The starting design is a nanobody modelled against a helical face of the conjugal transfer protein TraR from Micromonosporaceae.

Target sequence, possibly a single domain of the protein: MLSRQDQLDALRAVLEEQFQRQTEELTELTVYSGDPERNGYDPHEIATRIATTRQTLAETTQALQRMAEGTYGRCEECQADIPVERLEIRPQARYCVACQRVRSA

Starting nanobody: QVQLVESGGGLVQAGGSLRLSCAASGSVSSIEIMGWYRQAPGKQRELVAAISPDGWTSYADSVKGRFTISRDNAKNTVYLQMNSLKPGDTAVYYCNLLASGGGILGAYWGQGTQVTVSS

Computed backbone of the complex, before any changes:
Amino acid sequence: MLSRQDQLDALRAVLEEQFQRQTEELTELTVYSGDPERNGYDPHEIATRIATTRQTLAETTQALQRMAEGTYGRCEECQADIPVERLEIRPQARYCVACQRVRSA
Amino acid sequence: QVQLVESGGGLVQAGGSLRLSCAASGSVSSIEIMGWYRQAPGKQRELVAAISPDGWTSYADSVKGRFTISRDNAKNTVYLQMNSLKPGDTAVYYCNLLASGGGILGAYWGQGTQVTVSS
């Protein structure tokens, strides 16, 4: 049985892989959007993907920063532990389910 | 309107070390990702290392544990310390900068610097 800290350490590797993938994707999209010879290019679609990837990359980086600070996995609103099951689905989560529902309402 | 100048490449024996640097000049409003790509003859360009504004780093599997990326924000400069070099690291290394002005992200590239690792 893995401890909570072991489970959180495993999620660091997931976030590190996401950071690398998102960085590569953002760079490729940015190069593609600036290429004057591109074919089949939809500027609105590419701009949307760039904006989305920039936001997702920021969330990934912020989660990794919380790991470096020792606060990862703690709800930023109520300070309770975020369930590992929630973090396994969304490693970037900042809030427990209850606090996320209040913010989304 | 951003210029990137790489330096530090050259010829080195296998097992040796090199430190690449890349200084950004010109009008830069917000630097986001800085990184290094490389391209060997007959191969596609690949991402070697990247570093975020907050200092988080990423590395290609082939260089993990041997290469270290760092940045000096006061000088708008990114570095790549390359240790334990292998002949397979032979490539042209390109500095890359993702920077925004007015909310629009642009990609900027250096001219490339040759790294040659002899056995």

Residues are numbered sequentially along each chain, not by an antibody scheme. All structures, and all judgments of whether a mutation strengthens, weakens or maintains binding, come from computation rather than experiment.

In the binder's CDR2, Ser52, Trp56 and Ser58 gather around target Phe19, while Ile33 of CDR1 rests on target Leu57. Binder Glu32 forms a salt bridge with target Arg54. In CDR3, Leu98, Leu105 and Ala107 cover target Leu26, Thr27 and Thr30, and framework residues Tyr37, Leu47 and Trp109 meet the same helix. Each mutant is made from the best design so far and compared with it, and its mutations carry forward only if it ranks better.

The first mutant is D54E/S58G/L98Y. Binder Asp54 grazes target Thr61 and Gln65, Ser58 lies against target Phe19 and hydrogen-bonds to Gln20, and Leu98 sits on target Leu26 and Thr27. The predicted effect is strongly negative, and no reliable pose emerges. Glycine removes a hydrogen-bonding hydroxyl and tyrosine may crowd the helix, but their effects cannot be separated.

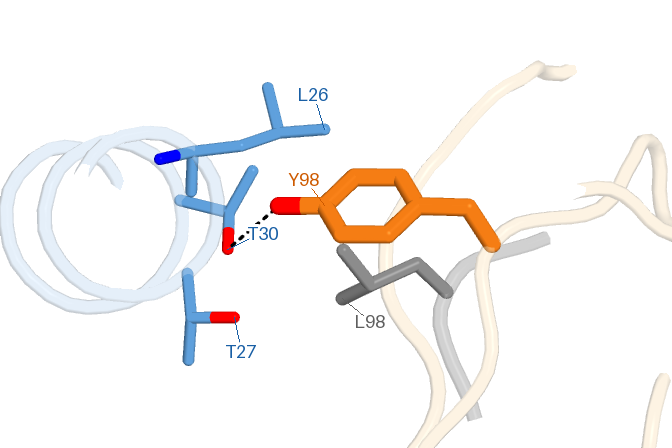
L98Y beside target Leu26, Thr27 and Thr30, with the old side chain in gray, the new one in orange and target residues in blue. Throughout, dashed lines are the polar contacts of just the one model drawn; the text follows the consensus of the predictions, so the two can differ.

T57D/L98I/L105V changes binder Thr57, at the edge of target Phe19, and both leucines that contact target Leu26. It ranks far worse and cannot be placed with confidence. Isoleucine and valine remain hydrophobic but branch closer to the backbone, so this patch may need leucine's shape. The new charge at position 57 could also contribute.

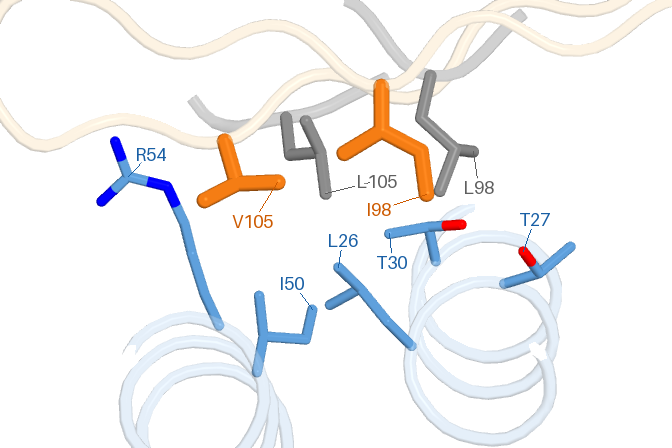
L105V and L98I with target Leu26, Thr27, Thr30, Ile50 and Arg54.

In V28I/E32Y/W56Y, binder Val28 has no stable contact, Glu32 pairs with target Arg54, and Trp56 covers target Glu16, Phe19 and Leu64. The mutant is predicted to be deleterious. Tyr32 lies against target Leu26 and Arg54 and hydrogen-bonds to the arginine's backbone, while Tyr56 keeps Phe19 and Leu64 but loses Glu16. The new contacts probably do not repay the loss of the charge pair.

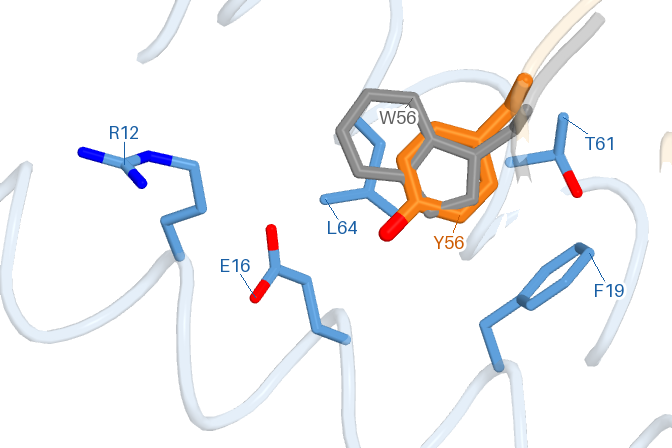
W56Y among target Glu16, Phe19, Thr61 and Leu64.

S58Q/Y59F/G103K replaces the serine bonded to target Gln20, a tyrosine that skims the same residue, and a glycine whose backbone hydrogen-bonds to target Arg54. It is expected to hurt substantially. No dependable pose is available, but glutamine may be too long for the serine's site, and lysine would bring positive charge near the arginine.

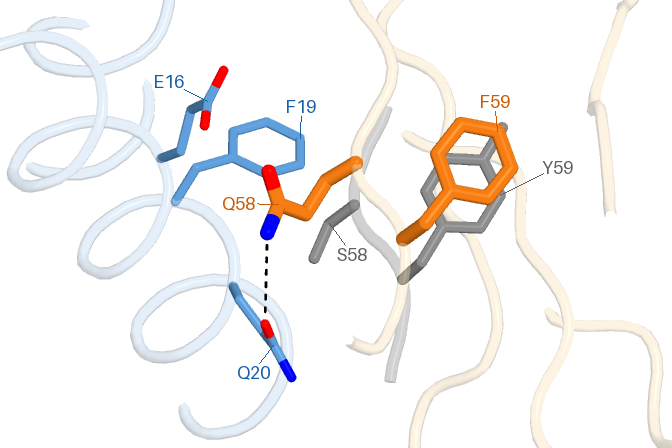
S58Q and Y59F near target Glu16, Phe19 and Gln20.

E32D/D54N/L98S shortens the acid paired with target Arg54, neutralizes the aspartate near target Gln65, and swaps out the leucine on target Leu26 and Thr27. The mutant ranks far worse, with its placement uncertain. Aspartate may reach the arginine less easily, and serine offers little of leucine's nonpolar surface.

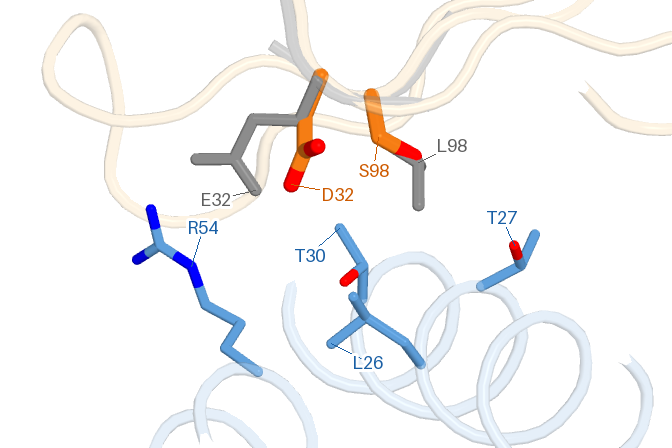
L98S and E32D, laid onto the earlier design's pose, with target Leu26, Thr27, Thr30 and Arg54.

S52G/P53G/W56Y lies wholly in CDR2, where Ser52 and Trp56 touch target Phe19 and Pro53 has no lasting contact. It is predicted to be about neutral. Neither glycine engages the target steadily, Tyr56 holds target Phe19 and Leu64, and binder Ile33 and Leu47 gain contacts along the helix bearing target Thr23. Those gains may offset the smaller CDR2 surface.

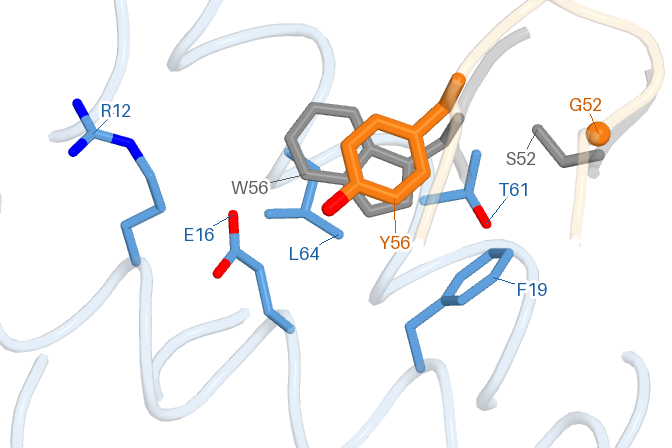
W56Y and S52G with target Glu16, Phe19, Thr61 and Leu64.

I33V/D54N/W56Y alters the isoleucine on target Leu57, the aspartate near target Gln65 and the tryptophan over target Phe19. The ranking is essentially unchanged. Val33 touches target Thr23 instead, Asn54 hydrogen-bonds to Gln65, and Tyr56 retains the tryptophan's partners while hydrogen-bonding to target Glu16. The added polar contacts plausibly balance the reduced bulk.

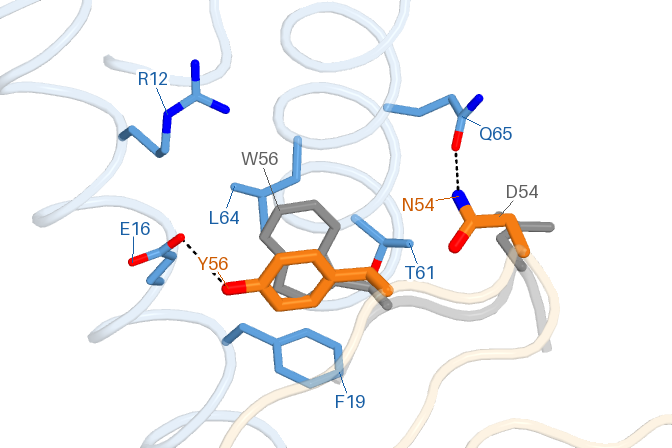
W56Y and D54N with target Glu16, Phe19, Leu64 and Gln65.

I33L/S52H, still made from the starting design, changes the binder residues resting on target Leu57 and Phe19, respectively. Its predicted effect is negative. The pose is too uncertain to show why, although a histidine ring may fit poorly where the small serine sat.

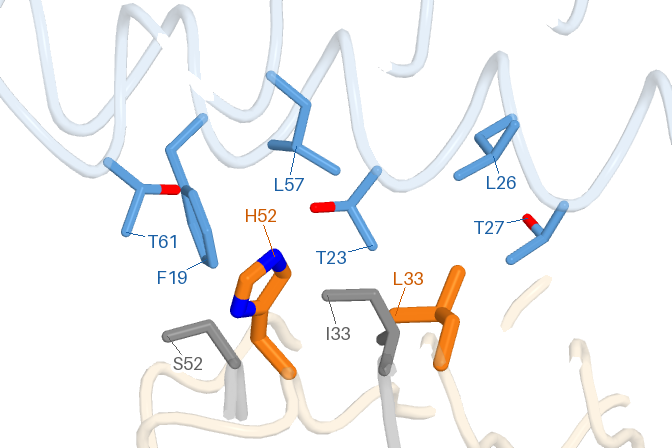
I33L and S52H near target Phe19, Thr23, Leu57 and Thr61.

T57W/A107L enlarges binder Thr57, which only brushes target Phe19, and Ala107, which lies against target Thr30. This is predicted to be strongly deleterious, and the complex is poorly defined. Either site may lack room, with alanine perhaps letting CDR3 approach the helix more closely than leucine can.

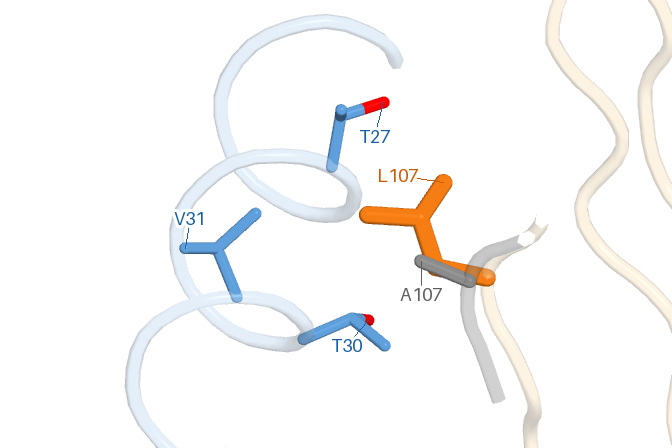
A107L beside target Thr27, Thr30 and Val31.

A50Q/G106N changes binder Ala50, in light contact with target Phe19 and Thr23, and Gly106, in light contact with target Thr30. The mutant ranks better and becomes the best design so far. Gln50 hydrogen-bonds to target Thr23, Thr27 and the backbone of Glu24, while binder Tyr37 gives up its bond to Thr27. Asn106 stays peripheral. An amide suits the threonine hydroxyls, making Gln50 the likelier contributor, though neither mutation is tested alone.

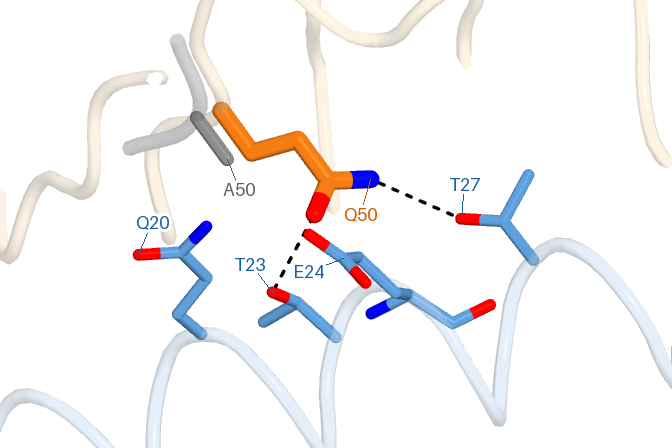
A50Q with target Gln20, Thr23, Glu24 and Thr27.

I33V/Q50A/W56Y trims the isoleucine now on target Thr23 and Leu57, reverts the glutamine bonded to Thr23 and Thr27, and replaces a tryptophan that now spans target Phe19, Thr61, Leu64, Gln65 and Ala68. It is expected to hurt greatly. Val33 keeps only Thr23, Ala50 hardly reaches the target, and Tyr56 retains just Phe19 and Leu64. Losing hydrogen bonds and ring coverage together is the likely cost.

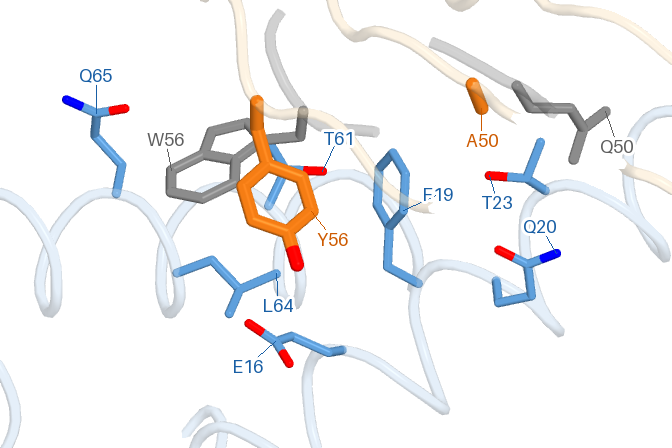
W56Y and Q50A with target Phe19, Thr23, Thr61, Leu64 and Gln65.

In S52R/G103P, the original serine contacts target Phe19 and the glycine now just grazes target Arg54. The mutant ranks far worse and yields no trustworthy pose. Arginine may overfill the serine's site, and proline may forbid a CDR3 conformation that glycine allows.

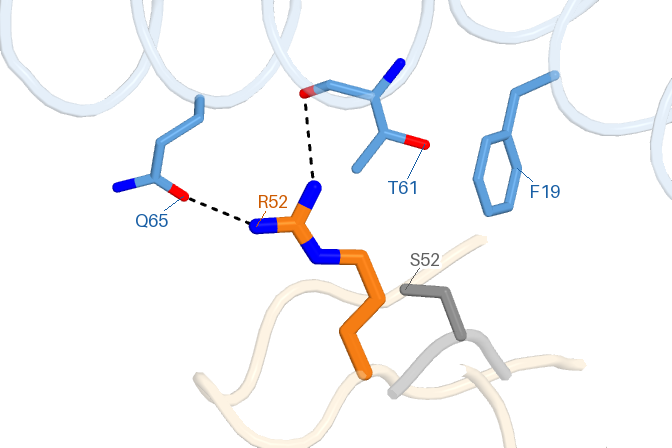
S52R near target Phe19, Thr61 and Gln65.

Q50A/W56Y again replaces the glutamine on target Thr23 and the tryptophan bridging target Phe19 and Leu64, this time leaving binder Ile33 intact. The predicted effect is large and negative. Ala50 makes only marginal contact, and Tyr56 holds Leu64 alone. The earlier loss with this pair therefore does not require I33V, and probably reflects the thinner CDR2 interface.

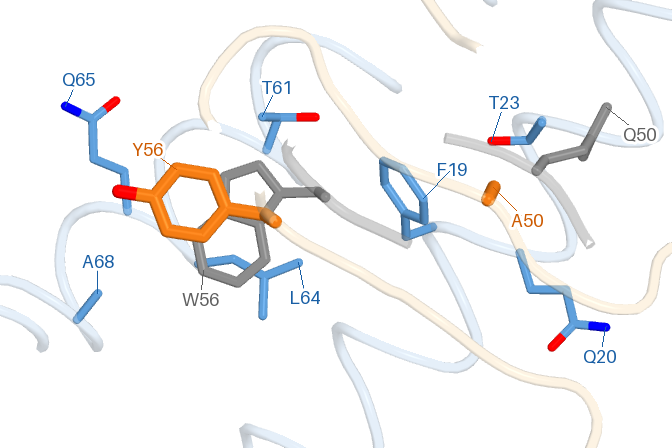
W56Y and Q50A with target Phe19, Thr23, Leu64 and Ala68.

E32D/S52A/W56Y changes the binder's partner for target Arg54, along with the serine and tryptophan on target Phe19. It is predicted to be highly deleterious, and its contacts cannot be assigned reliably. A weakened salt bridge is a reasonable suspect, since both mutants containing E32D fare badly, but neither isolates it.

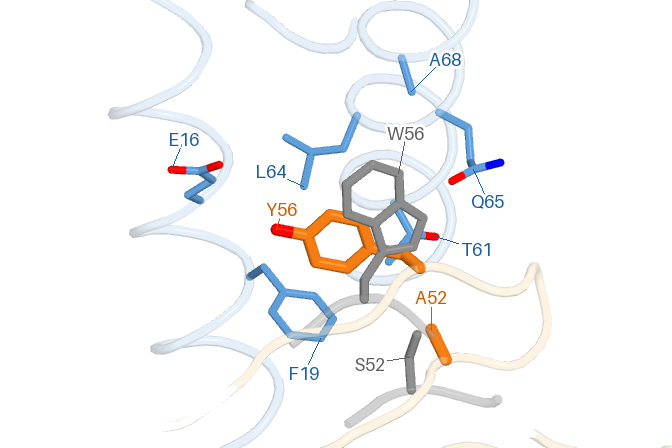
W56Y and S52A among target Glu16, Phe19, Thr61 and Leu64.

S52F/N96L puts hydrophobic side chains in place of binder Ser52, on target Phe19, and Asn96, at the fringe of target Thr27. It ranks far worse, without a well-defined pose. As with histidine and arginine, a large residue at position 52 accompanies a loss, which suggests limited space, although N96L may share responsibility.

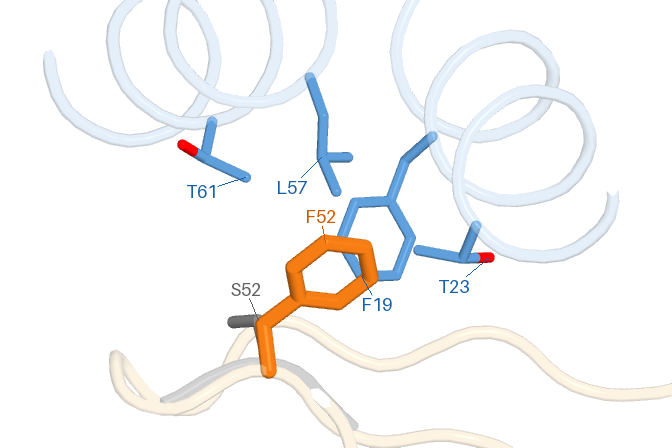
S52F, laid onto the earlier design's pose, with target Phe19, Thr23, Leu57 and Thr61.

I33Y/Q50A/W56I exchanges the isoleucine on target Thr23 and Leu57, the glutamine bonded to target Thr23 and Thr27, and the tryptophan stretching from target Phe19 to Ala68. The predicted effect is positive, and all three mutations carry forward alongside Asn106. Tyr33 contacts target Phe19 and Leu57, Ala50 settles against Phe19 and Thr23, and Ile56 meets Phe19, Leu64 and Gln65. Binder Tyr37 also regains its hydrogen bond to target Thr27. The new side chains appear to form a nonpolar cradle for Phe19, which could explain why losing Gln50 is affordable here but not in the mutants with Tyr56.

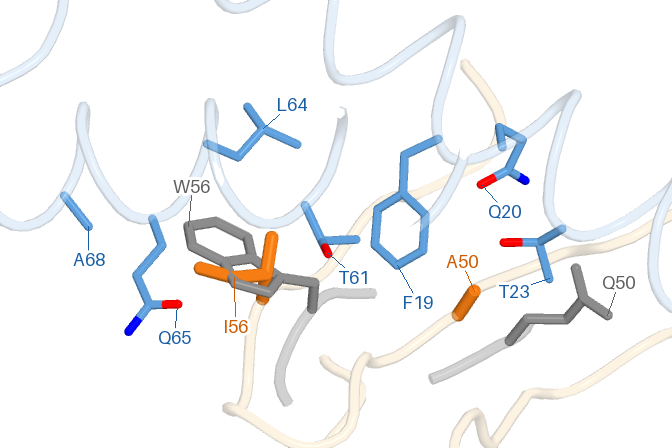
W56I and Q50A with target Phe19, Thr23, Leu64 and Gln65.

Y33K/Y59S/L98Y replaces the ring on target Phe19 and Leu57, the tyrosine skimming target Gln20, and the leucine on target Leu26 and Thr27. The mutant is expected to hurt severely, and its placement is unresolved. Lysine would put a charge against a hydrophobic patch, and tyrosine may again be too bulky at position 98.

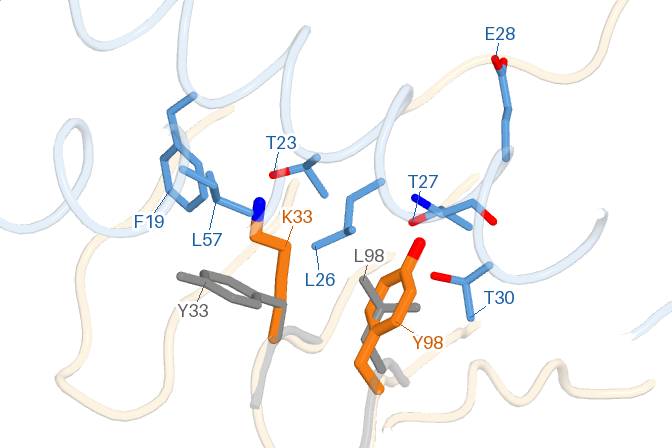
Y33K and L98Y, laid onto the earlier design's pose, with target Phe19, Leu26, Thr27 and Leu57.

E32R/D54G changes the glutamate paired with target Arg54 and the aspartate lightly touching target Gln65. It ranks far worse, and no convincing complex is modelled. Repulsion between binder Arg32 and target Arg54 is the simplest inference, though glycine could also loosen CDR2.

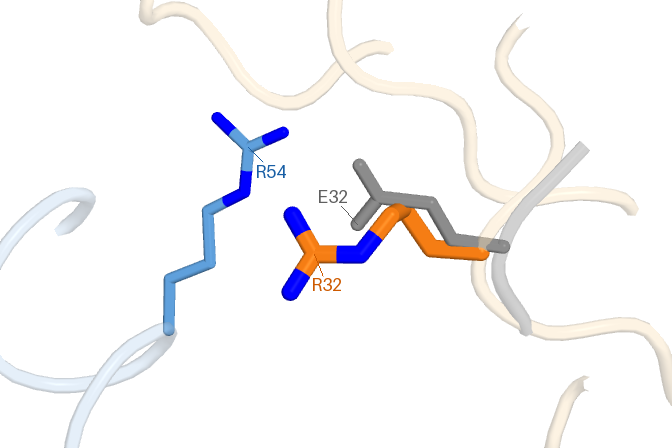
E32R, laid onto the earlier design's pose, with target Arg54.

In S52A/D54N/Y59H, binder Ser52 now rests on target Thr61, while Asp54 and Tyr59 only brush target Gln65 and Gln20, respectively. The mutant is predicted to be beneficial and is kept. Ala52 preserves the Thr61 contact and His59 remains marginal, but Asn54 lies against Gln65 and hydrogen-bonds to both it and the backbone of Thr61. Unlike aspartate, asparagine can donate side-chain hydrogen bonds, which may explain the gain. D54N also appears in a neutral mutant and a far worse one, however, so any benefit may depend on the accompanying residues.

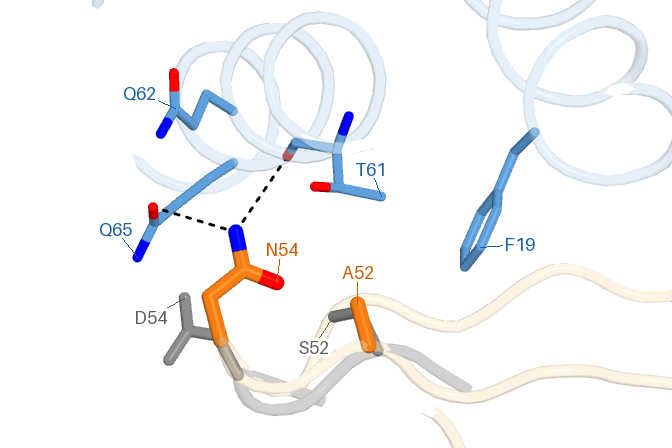
D54N and S52A with target Phe19, Thr61, Gln62 and Gln65.

This mutant is the best design overall. It carries I33Y/S52A/D54N/W56I/Y59H/G106N relative to the start, ranks far better than the starting design, and has a confidently predicted interface.

Final nanobody: QVQLVESGGGLVQAGGSLRLSCAASGSVSSIEYMGWYRQAPGKQRELVAAIAPNGITSHADSVKGRFTISRDNAKNTVYLQMNSLKPGDTAVYYCNLLASGGGILNAYWGQGTQVTVSS

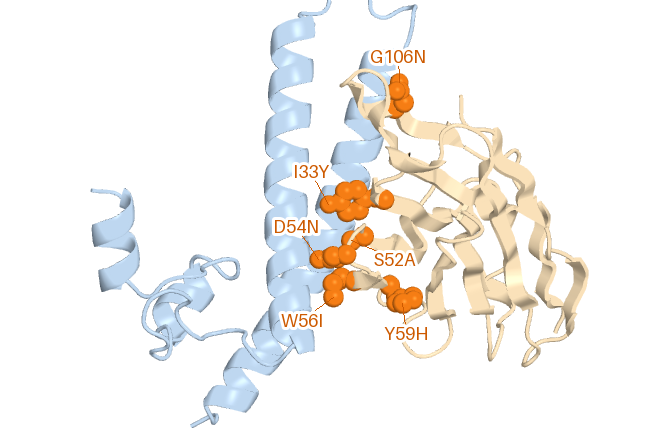
The whole final complex, with the target in pale blue, the binder in pale orange and side chains that differ from the start as orange spheres.

Against TraR, the predictions favor a binder that surrounds target Phe19 and neighboring Leu57 and Leu64 with well-fitted, largely nonpolar side chains. The best combination has tyrosine at binder position 33, alanine at 50 and isoleucine at 56, with a small residue at 52. Along target Leu26, Thr27, Thr30 and Val31, they favor keeping binder Leu98, Leu105, Ala107 and Trp109. Polar partners complete the modelled interface: binder Glu32 with target Arg54, binder Ser58 with target Gln20, binder Tyr37 with target Thr27, binder Asn54 with target Thr61 and Gln65, and binder Lys64 with target Glu16.

The predictions disfavor bulk at binder position 52, a charge at 33, replacement of Leu98, and any shortening, removal or reversal of the acid at 32. Because every mutant combines mutations, these preferences are best supported where they recur, at positions 32, 52 and 98.